The site on this BON domain-containing protein from Paraburkholderia posed a problem of mixed chemistry. An acidic loop lay beside strands bearing small, aromatic and methionine side chains, so a binder had to cover nonpolar surface while compensating any polar groups it took out of water. The binder here was a nanobody, and variants were ranked against the best design so far, called the parent sequence. Every structure and outcome below came from computational prediction, and none from a bench measurement.

Target sequence: MNLRNKALTGVFAVLLSSSVLAQTAAPAAPTKEQVHAQMKADKAANKAFSKTVWQAVYKTKGLEDTDIAVFSEARTGKVILAGMIMDASQEQIAQDAAAKVPGVQSVTSKLTVYEAH

Starting nanobody: EVQLVESGGGVVQPGGSLRLSCAASGFTISRNGMLWYRQAAGIERELIARIGRSGNTYYVDSVKGRFTISRDNSENTMYLQMNSLRAEDTGLYYCAKFHSNYDTRFVDLIWGQGTLVTVSS

Backbone model:
Amino acid sequence: MNLRNKALTGVFAVLLSSSVLAQTAAPAAPTKEQVHAQMKADKAANKAFSKTVWQAVYKTKGLEDTDIAVFSEARTGKVILAGMIMDASQEQIAQDAAAKVPGVQSVTSKLTVYEAH
Amino acid sequence: EVQLVESGGGVVQPGGSLRLSCAASGFTISRNGMLWYRQAAGIERELIARIGRSGNTYYVDSVKGRFTISRDNSENTMYLQMNSLRAEDTGLYYCAKFHSNYDTRFVDLIWGQGTLVTVSS
């Protein structure tokens, strides 16, 4: 029921103390609803950015037989490539494809070559 | 939503053949790498075969030359043709695919329920 609320308790769980706001010069803490909305927007932005990068990688010639997943942080432009490739040369191909996408600031590869055994 | 259903398992004598099927729903099988795993009693699941989007295949040494992975895109179904079966091939056989390529923070697999293959005389 409230597992997502547990993730928020360390950041912005202040507004239930309205008297605290009346006693200080500190700026008002965000509400529980504002924190949840911001986290939701951040997750949506990261997913959309990751999808854009993934589509660029997916369409790249030479990567047709790979199982590459893309994780990213839209705010920073950090991209992680994870999953499996068939040949070591595909790692650089995938990194180059991701790096060409507007907004990408860094690409970290966690790709592993499929091993016959 | 996404489902994988294996079928075709059974009891067969050593040297025999079986064809396993993996019917997929909720996604297009030809746009994904697809995997076969097997699990013998007391052992963790092991990858045994893979077919990529372009149709390229991969096999572990223990099944190479005996097993053939294939797919029928019009039926959205993957197959594993198993020939020259041995007692060591006994186990549960699972098809699998990667869960998502961009909406999780880790690589994970979606599994079918498994189909039992027993090779015994």

Numbering ran sequentially along each chain, without an antibody scheme. In the starting model, CDR2 met the target loop from L63 to T66 and the adjoining D67. CDR3 reached the target's strands and its surface from K47 to W54, while binder L35 and L47 rested on target Y114.

Round 1 tested G52N/Y102F. Versus the parent sequence, this variant was predicted to be the weaker binder. Binder G52 in CDR2 had grazed target D65, and Y102 in CDR3 had lain against target K47, S50, K51 and W54. The variant could not be placed reliably, leaving crowding at position 52 and loss of the tyrosine hydroxyl both possible causes.

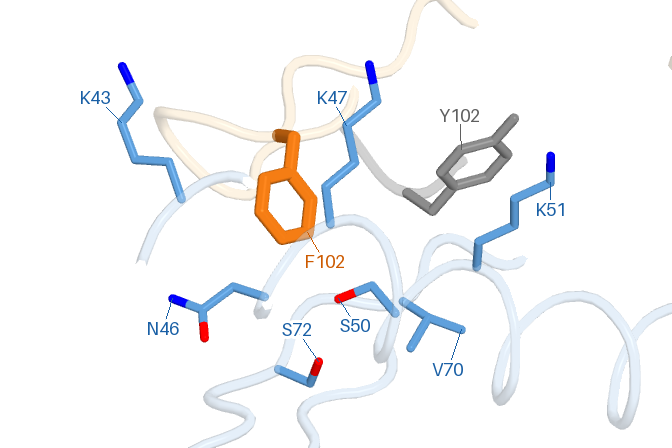
Y102F is overlaid on the parent pose near target K47, S50 and K51, with the old side chain gray, the new one orange and target residues blue. Each close-up shows one of several predicted models, with close polar atoms joined by dashes; the text counts only contacts that most of the models share.

With R31H/V107T in place for round 2, the binder was expected to underperform the parent sequence. Binder R31 in CDR1 had only brushed target Y58, whereas V107 in CDR3 had packed against target A82. Threonine may have suited that nonpolar contact poorly, but no dependable pose emerged to distinguish the two mutations.

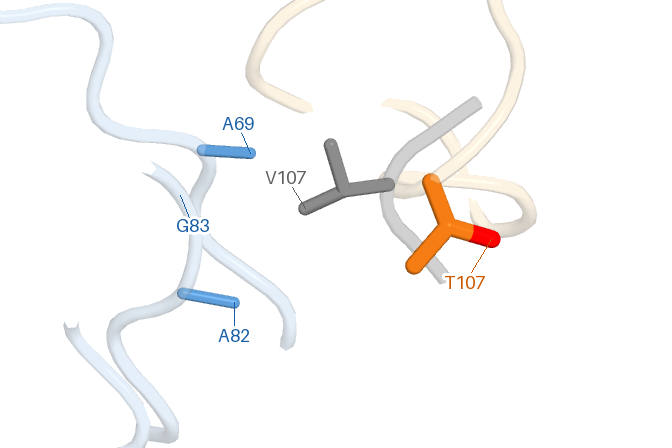
V107T is shown with target A69, A82 and G83.

Round 3, R50H/G55Y, was entered with an unfavorable predicted effect on binding. In CDR2, R50 had formed a salt bridge with target D67, hydrogen-bonded to the D65 backbone, and both packed and hydrogen-bonded with Y114. Binder G55 had skimmed target D65. The variant's placement was uncertain; either histidine's shorter reach or tyrosine's bulk could have contributed.

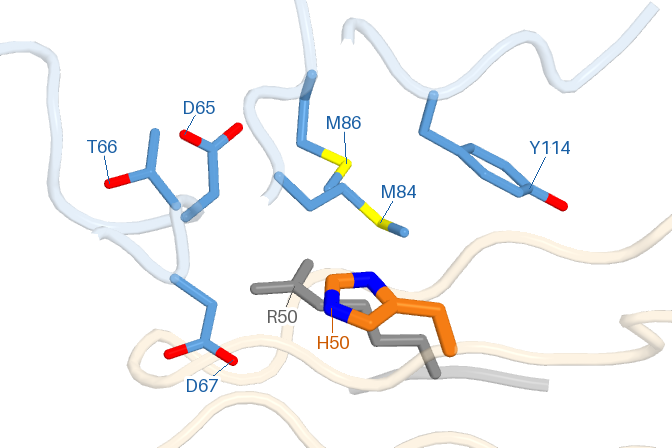
R50H is shown with target D65, D67 and Y114.

Round 4, R53N/F98H: a predicted regression from the parent sequence. Binder R53 in CDR2 had lain along target Y58 and E64 and hydrogen-bonded to the L63 and E64 backbone. Binder F98 in CDR3 had covered target D67 and M84. No trustworthy complex resulted, perhaps because asparagine lacked arginine's length or histidine offered a more polar ring.

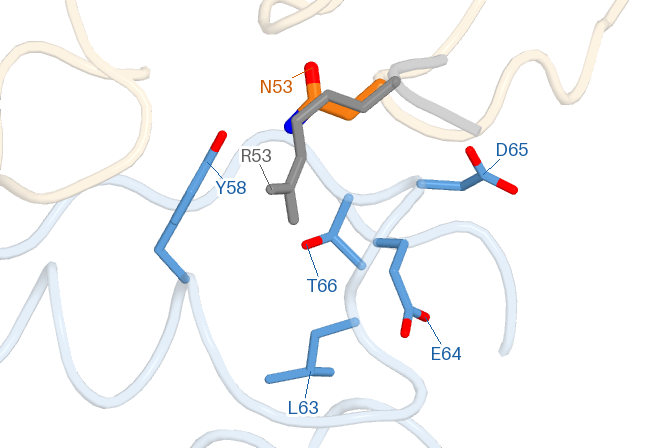
R53N is overlaid on the parent pose beside target Y58, L63 and E64.

Round 5 brought R50W/R105V, modelled as probably a weaker binder than the parent sequence. Tryptophan replaced the flexible arginine that had spanned target D65, D67 and Y114, while binder R105 in CDR3 had made only glancing contact with target F71. A large, rigid indole may have fitted badly, though the pose was too uncertain to tell.

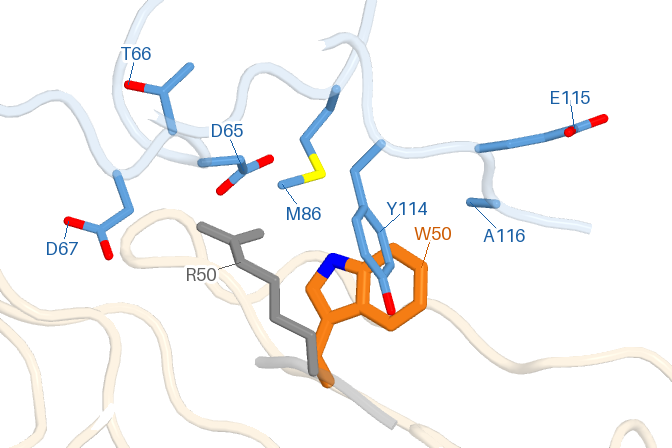
R50W is shown among target D65, D67, M86 and Y114.

With S54Y/Y102T in round 6, the binder was predicted to fall short of the parent sequence. Binder S54 in CDR2 had hydrogen-bonded to target D65 through both backbone and side chain. The pair put a bulky ring at that close polar contact and removed another from beside target K51 and W54. Either could account for the unsettled pose.

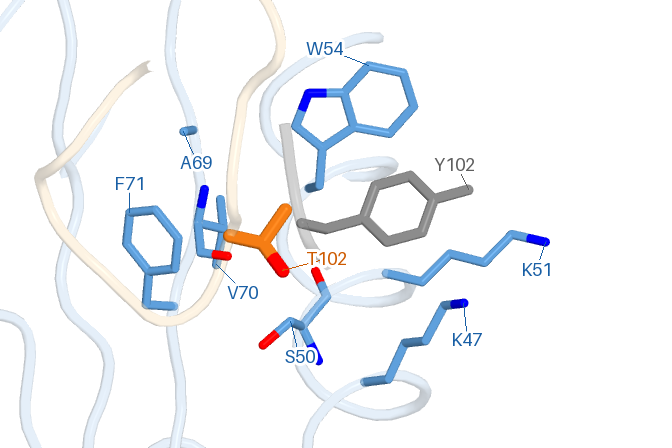
Y102T is overlaid on the parent pose near target S50, K51 and W54.

For G33D/Y102L in round 7, the computed effect on binding was unfavorable. Binder G33 in CDR1 had sat at the edge of target D67, so aspartate plausibly brought like charges together. Leucine at binder position 102 kept nonpolar character but gave up the flat ring. Without a reliable pose, both explanations remained inferences.

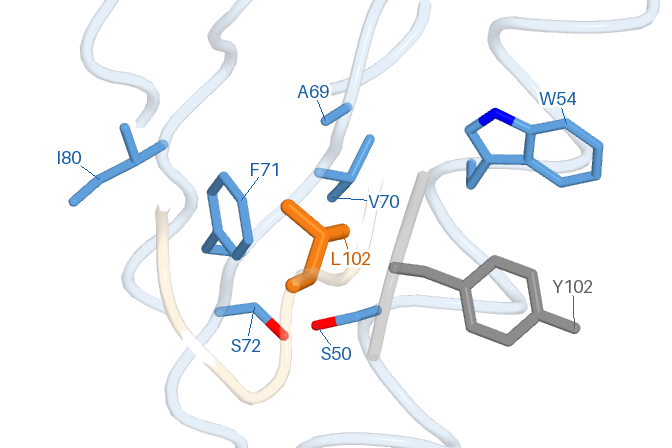
Y102L is overlaid on the parent pose near target S50, W54 and F71.

Round 8, N56D/S100T: a computed step down from the parent sequence. Binder N56 in CDR2 had packed against and hydrogen-bonded to target D65, while S100 in CDR3 had no consistent partner. The variant was not placed convincingly. Exchanging an amide donor for a carboxylate beside target D65 may have caused repulsion, although that mutation was not tested alone.

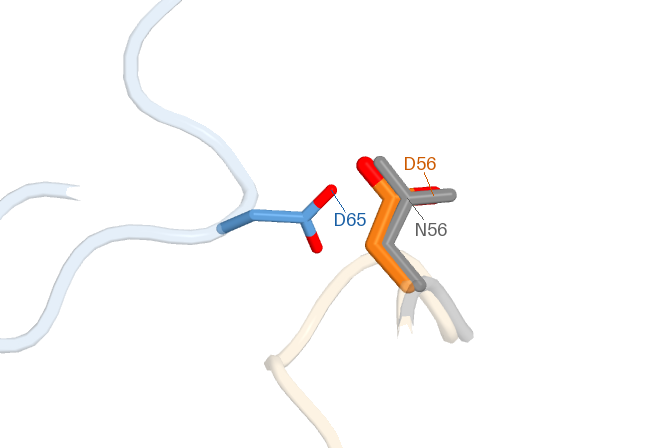
N56D is overlaid on the parent pose next to target D65.

Round 9 tested G33N/N56S. Versus the parent sequence, this variant was predicted to be the stronger binder. Where glycine had offered almost nothing, binder N33 hydrogen-bonded to the backbone of target D65 and T66 and to the D67 side chain, and packed against both aspartates. Binder S56 kept a hydrogen bond to target D65 but lost the packing.

The pose shifted: binder N101 met target A69, binder R53 lost its bond to the target L63 backbone, and binder Y58 left target E115. A neutral amide donating hydrogen bonds into the acidic loop was a plausible source of the gain, though the credit belonged to the pair. Both mutations were carried forward.

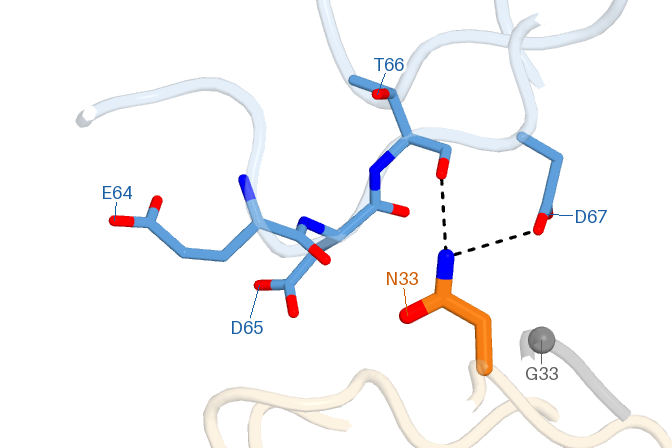
G33N is shown with target E64, D65, T66 and D67.

With Y102N/V107D in place for round 10, the binder was expected to underperform the new parent sequence. Binder Y102 had rested on target S50, K51 and W54, and V107 on target A82 and G83. No dependable pose remained. Losing the ring, or pressing a charge against an uncharged stretch of strand, could have been costly.

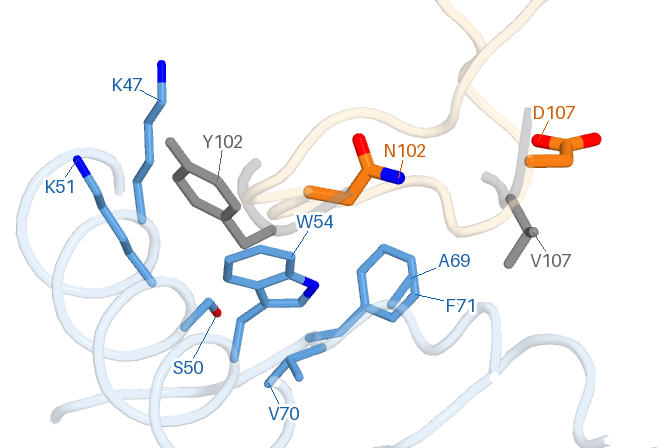
Y102N/V107D is shown with target K51, W54, A69 and F71.

Round 11, R31M/N33H, was entered with a strongly unfavorable predicted effect on binding. Binder R31 had bonded to target Y58 through its backbone, which methionine could in principle also do. Binder N33 had engaged target D65, T66 and D67, where a larger imidazole might not fit. That made position 33 the likelier cause, but the variant gave no reliable structure to check.

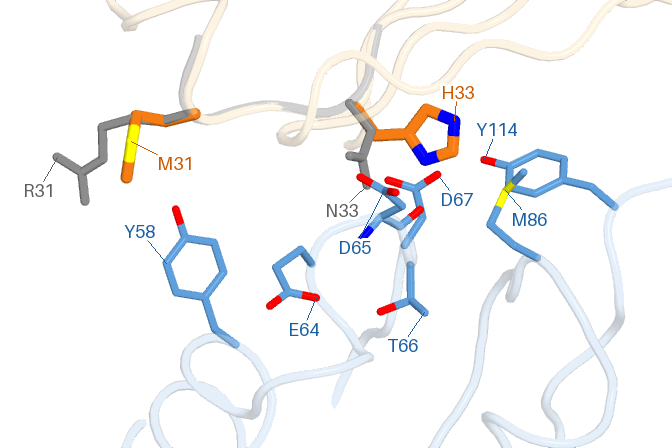
R31M/N33H is overlaid on the parent pose with target Y58, D65, T66 and D67.

Round 12, S100A/R105G: a large predicted improvement on the parent sequence. The direct contacts of these CDR3 residues did not explain it. Binder position 100 went from brushing target W54 to brushing A69, and position 105 stayed at the fringe of target F71.

The pose moved, however, and binder F98 gained packing on target A69 and G83. Binder R53 acquired a hydrogen bond to the target T66 backbone, while losing its bonds to target Y58 and its packing on E64. Smaller side chains and glycine's flexibility may have let CDR3 settle onto the strands. This variant became the parent sequence.

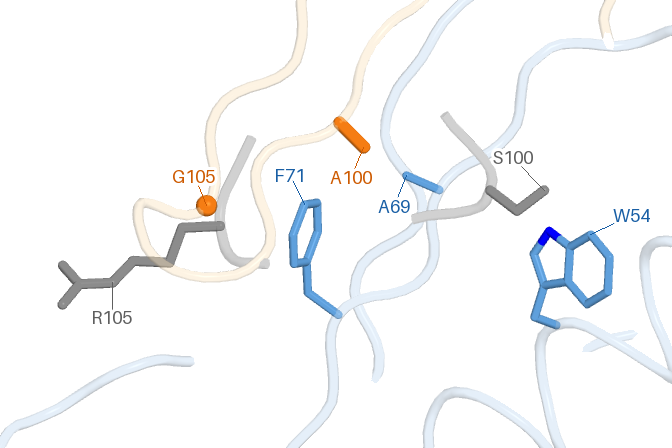
S100A/R105G is shown with target W54, A69 and F71.

Round 13 brought L35Y/F106E, modelled as about as good a binder as the parent sequence. Binder L35 in CDR1 had touched target Y114; tyrosine kept that contact, reached M84 and hydrogen-bonded to D67. Meanwhile binder R50 lost its salt bridge to target D67 and packed against D65, so gains and losses may have cancelled. Binder position 106 in CDR3 remained marginal to target F71. The pair was not adopted.

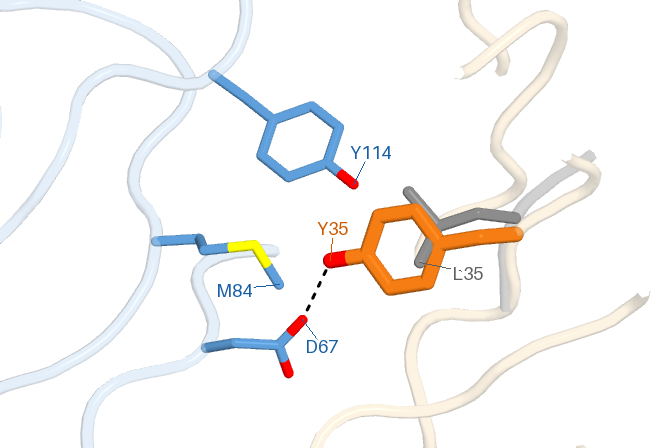
L35Y is shown with target D67, M84 and Y114.

With R50F/Y58V in round 14, the binder was predicted to match the parent sequence, which was retained. Binder F50 packed against target D65 and M86, giving up arginine's D65 backbone bond, D67 salt bridge and Y114 contact. Binder V58 in CDR2 touched target M86 as tyrosine had. In this background, position 50 apparently did not require a positive charge.

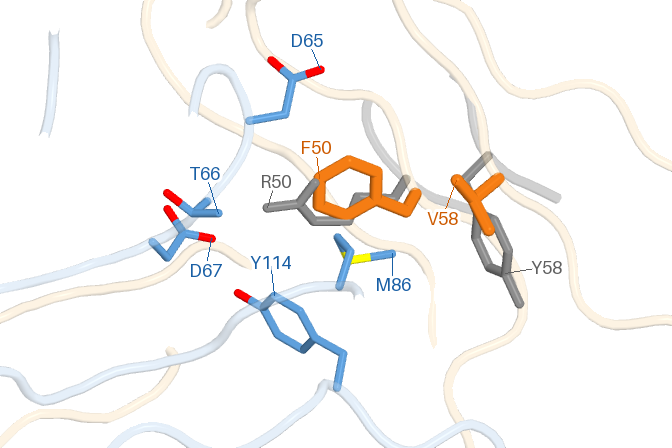
R50F/Y58V is shown with target D65, D67, M86 and Y114.

For N101I/V107F in round 15, the computed effect on binding was unfavorable. Binder position 101 in CDR3 only grazed target F71 before and after. Binder F107 kept valine's contacts with target F71 and A82 and added K110, and binder L109 reached target H117. Binder R50 lost its salt bridge to target D67, but that loss had been tolerated before, so the contacts gave no clear explanation.

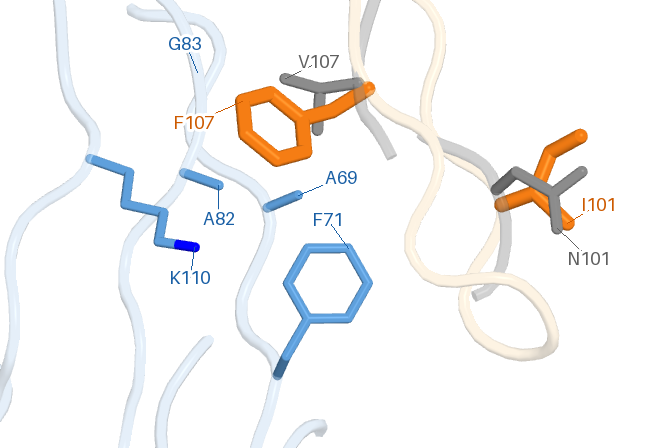
N101I/V107F is shown with target F71, A82 and K110.

Round 16, R50N/F106E: a predicted improvement on the parent sequence. Binder N50 kept only the packing on target M86, and E106 stayed at the margin of target F71. As the pose shifted, the binder R31 backbone bonded to target Y58, and binder R53 exchanged hydrogen bonds with target D65 and T66 for ones to the backbone of target Y58 and L63. Binder N33 lost its bond to the target T66 backbone.

The shorter residue at position 50 may have let the loops reseat. F106E had also appeared in the neutral pair of round 13, but neither mutation was isolated, and both were carried forward.

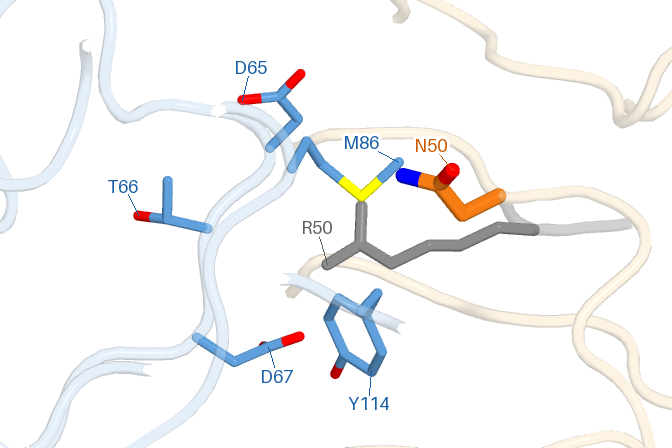
R50N is shown with target D65, D67, M86 and Y114.

Round 17 tested N33L/D103V. Versus the parent sequence, this variant was predicted to be much the weaker binder. Binder N33 had hydrogen-bonded to the target D65 backbone and D67 side chain, whereas D103 in CDR3 by then had no steady partner. The variant could not be placed reliably. Leucine resembles asparagine in size but its side chain cannot hydrogen-bond, which suggested that filling the space at position 33 was insufficient.

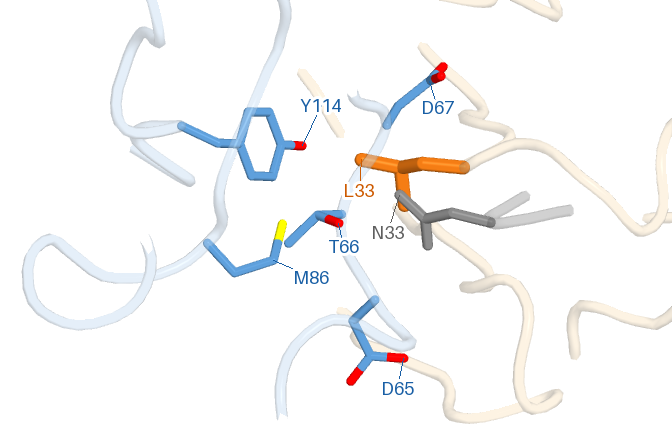
N33L is shown with target D65, T66 and D67.

The best design overall was the round 16 variant, carrying G33N/R50N/N56S/S100A/R105G/F106E. It ranked far above the start in predicted binding, and its interface was modelled with confidence.

Final nanobody: EVQLVESGGGVVQPGGSLRLSCAASGFTISRNNMLWYRQAAGIERELIANIGRSGSTYYVDSVKGRFTISRDNSENTMYLQMNSLRAEDTGLYYCAKFHANYDTGEVDLIWGQGTLVTVSS

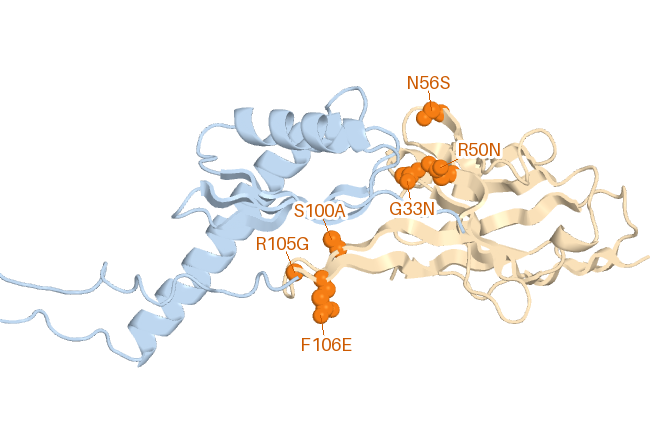
The whole final complex is shown with the target pale blue, the binder pale orange and the side chains that differ from the start as orange spheres.

At the acidic loop, the predictions favored well-placed hydrogen-bond donors: a compact, neutral asparagine at binder position 33 facing target D65 and D67, and a long arginine at 53 reaching the backbone of target Y58, L63 and E64. Small serines at binder positions 54 and 56 accompanied them. The salt bridge from binder position 50 appeared dispensable in the later designs, where asparagine lay beside binder Y58 on target M86.

Across the strands, the predictions favored nonpolar cover, with binder F98 over target D67, A69, G83 and M84, binder V107 on target F71, and binder L109 on target M84. Binder L35 and L47 held target Y114, and the small residues A100 and G105 together suited CDR3.

Because mutations came in pairs, the substitutions to avoid were less certain. The predictions disfavored binders carrying aspartate, histidine or leucine at 33, added bulk at 52, 54 or 55, a carboxylate at 56, polar or larger residues at 107, or any tested replacement for Y102.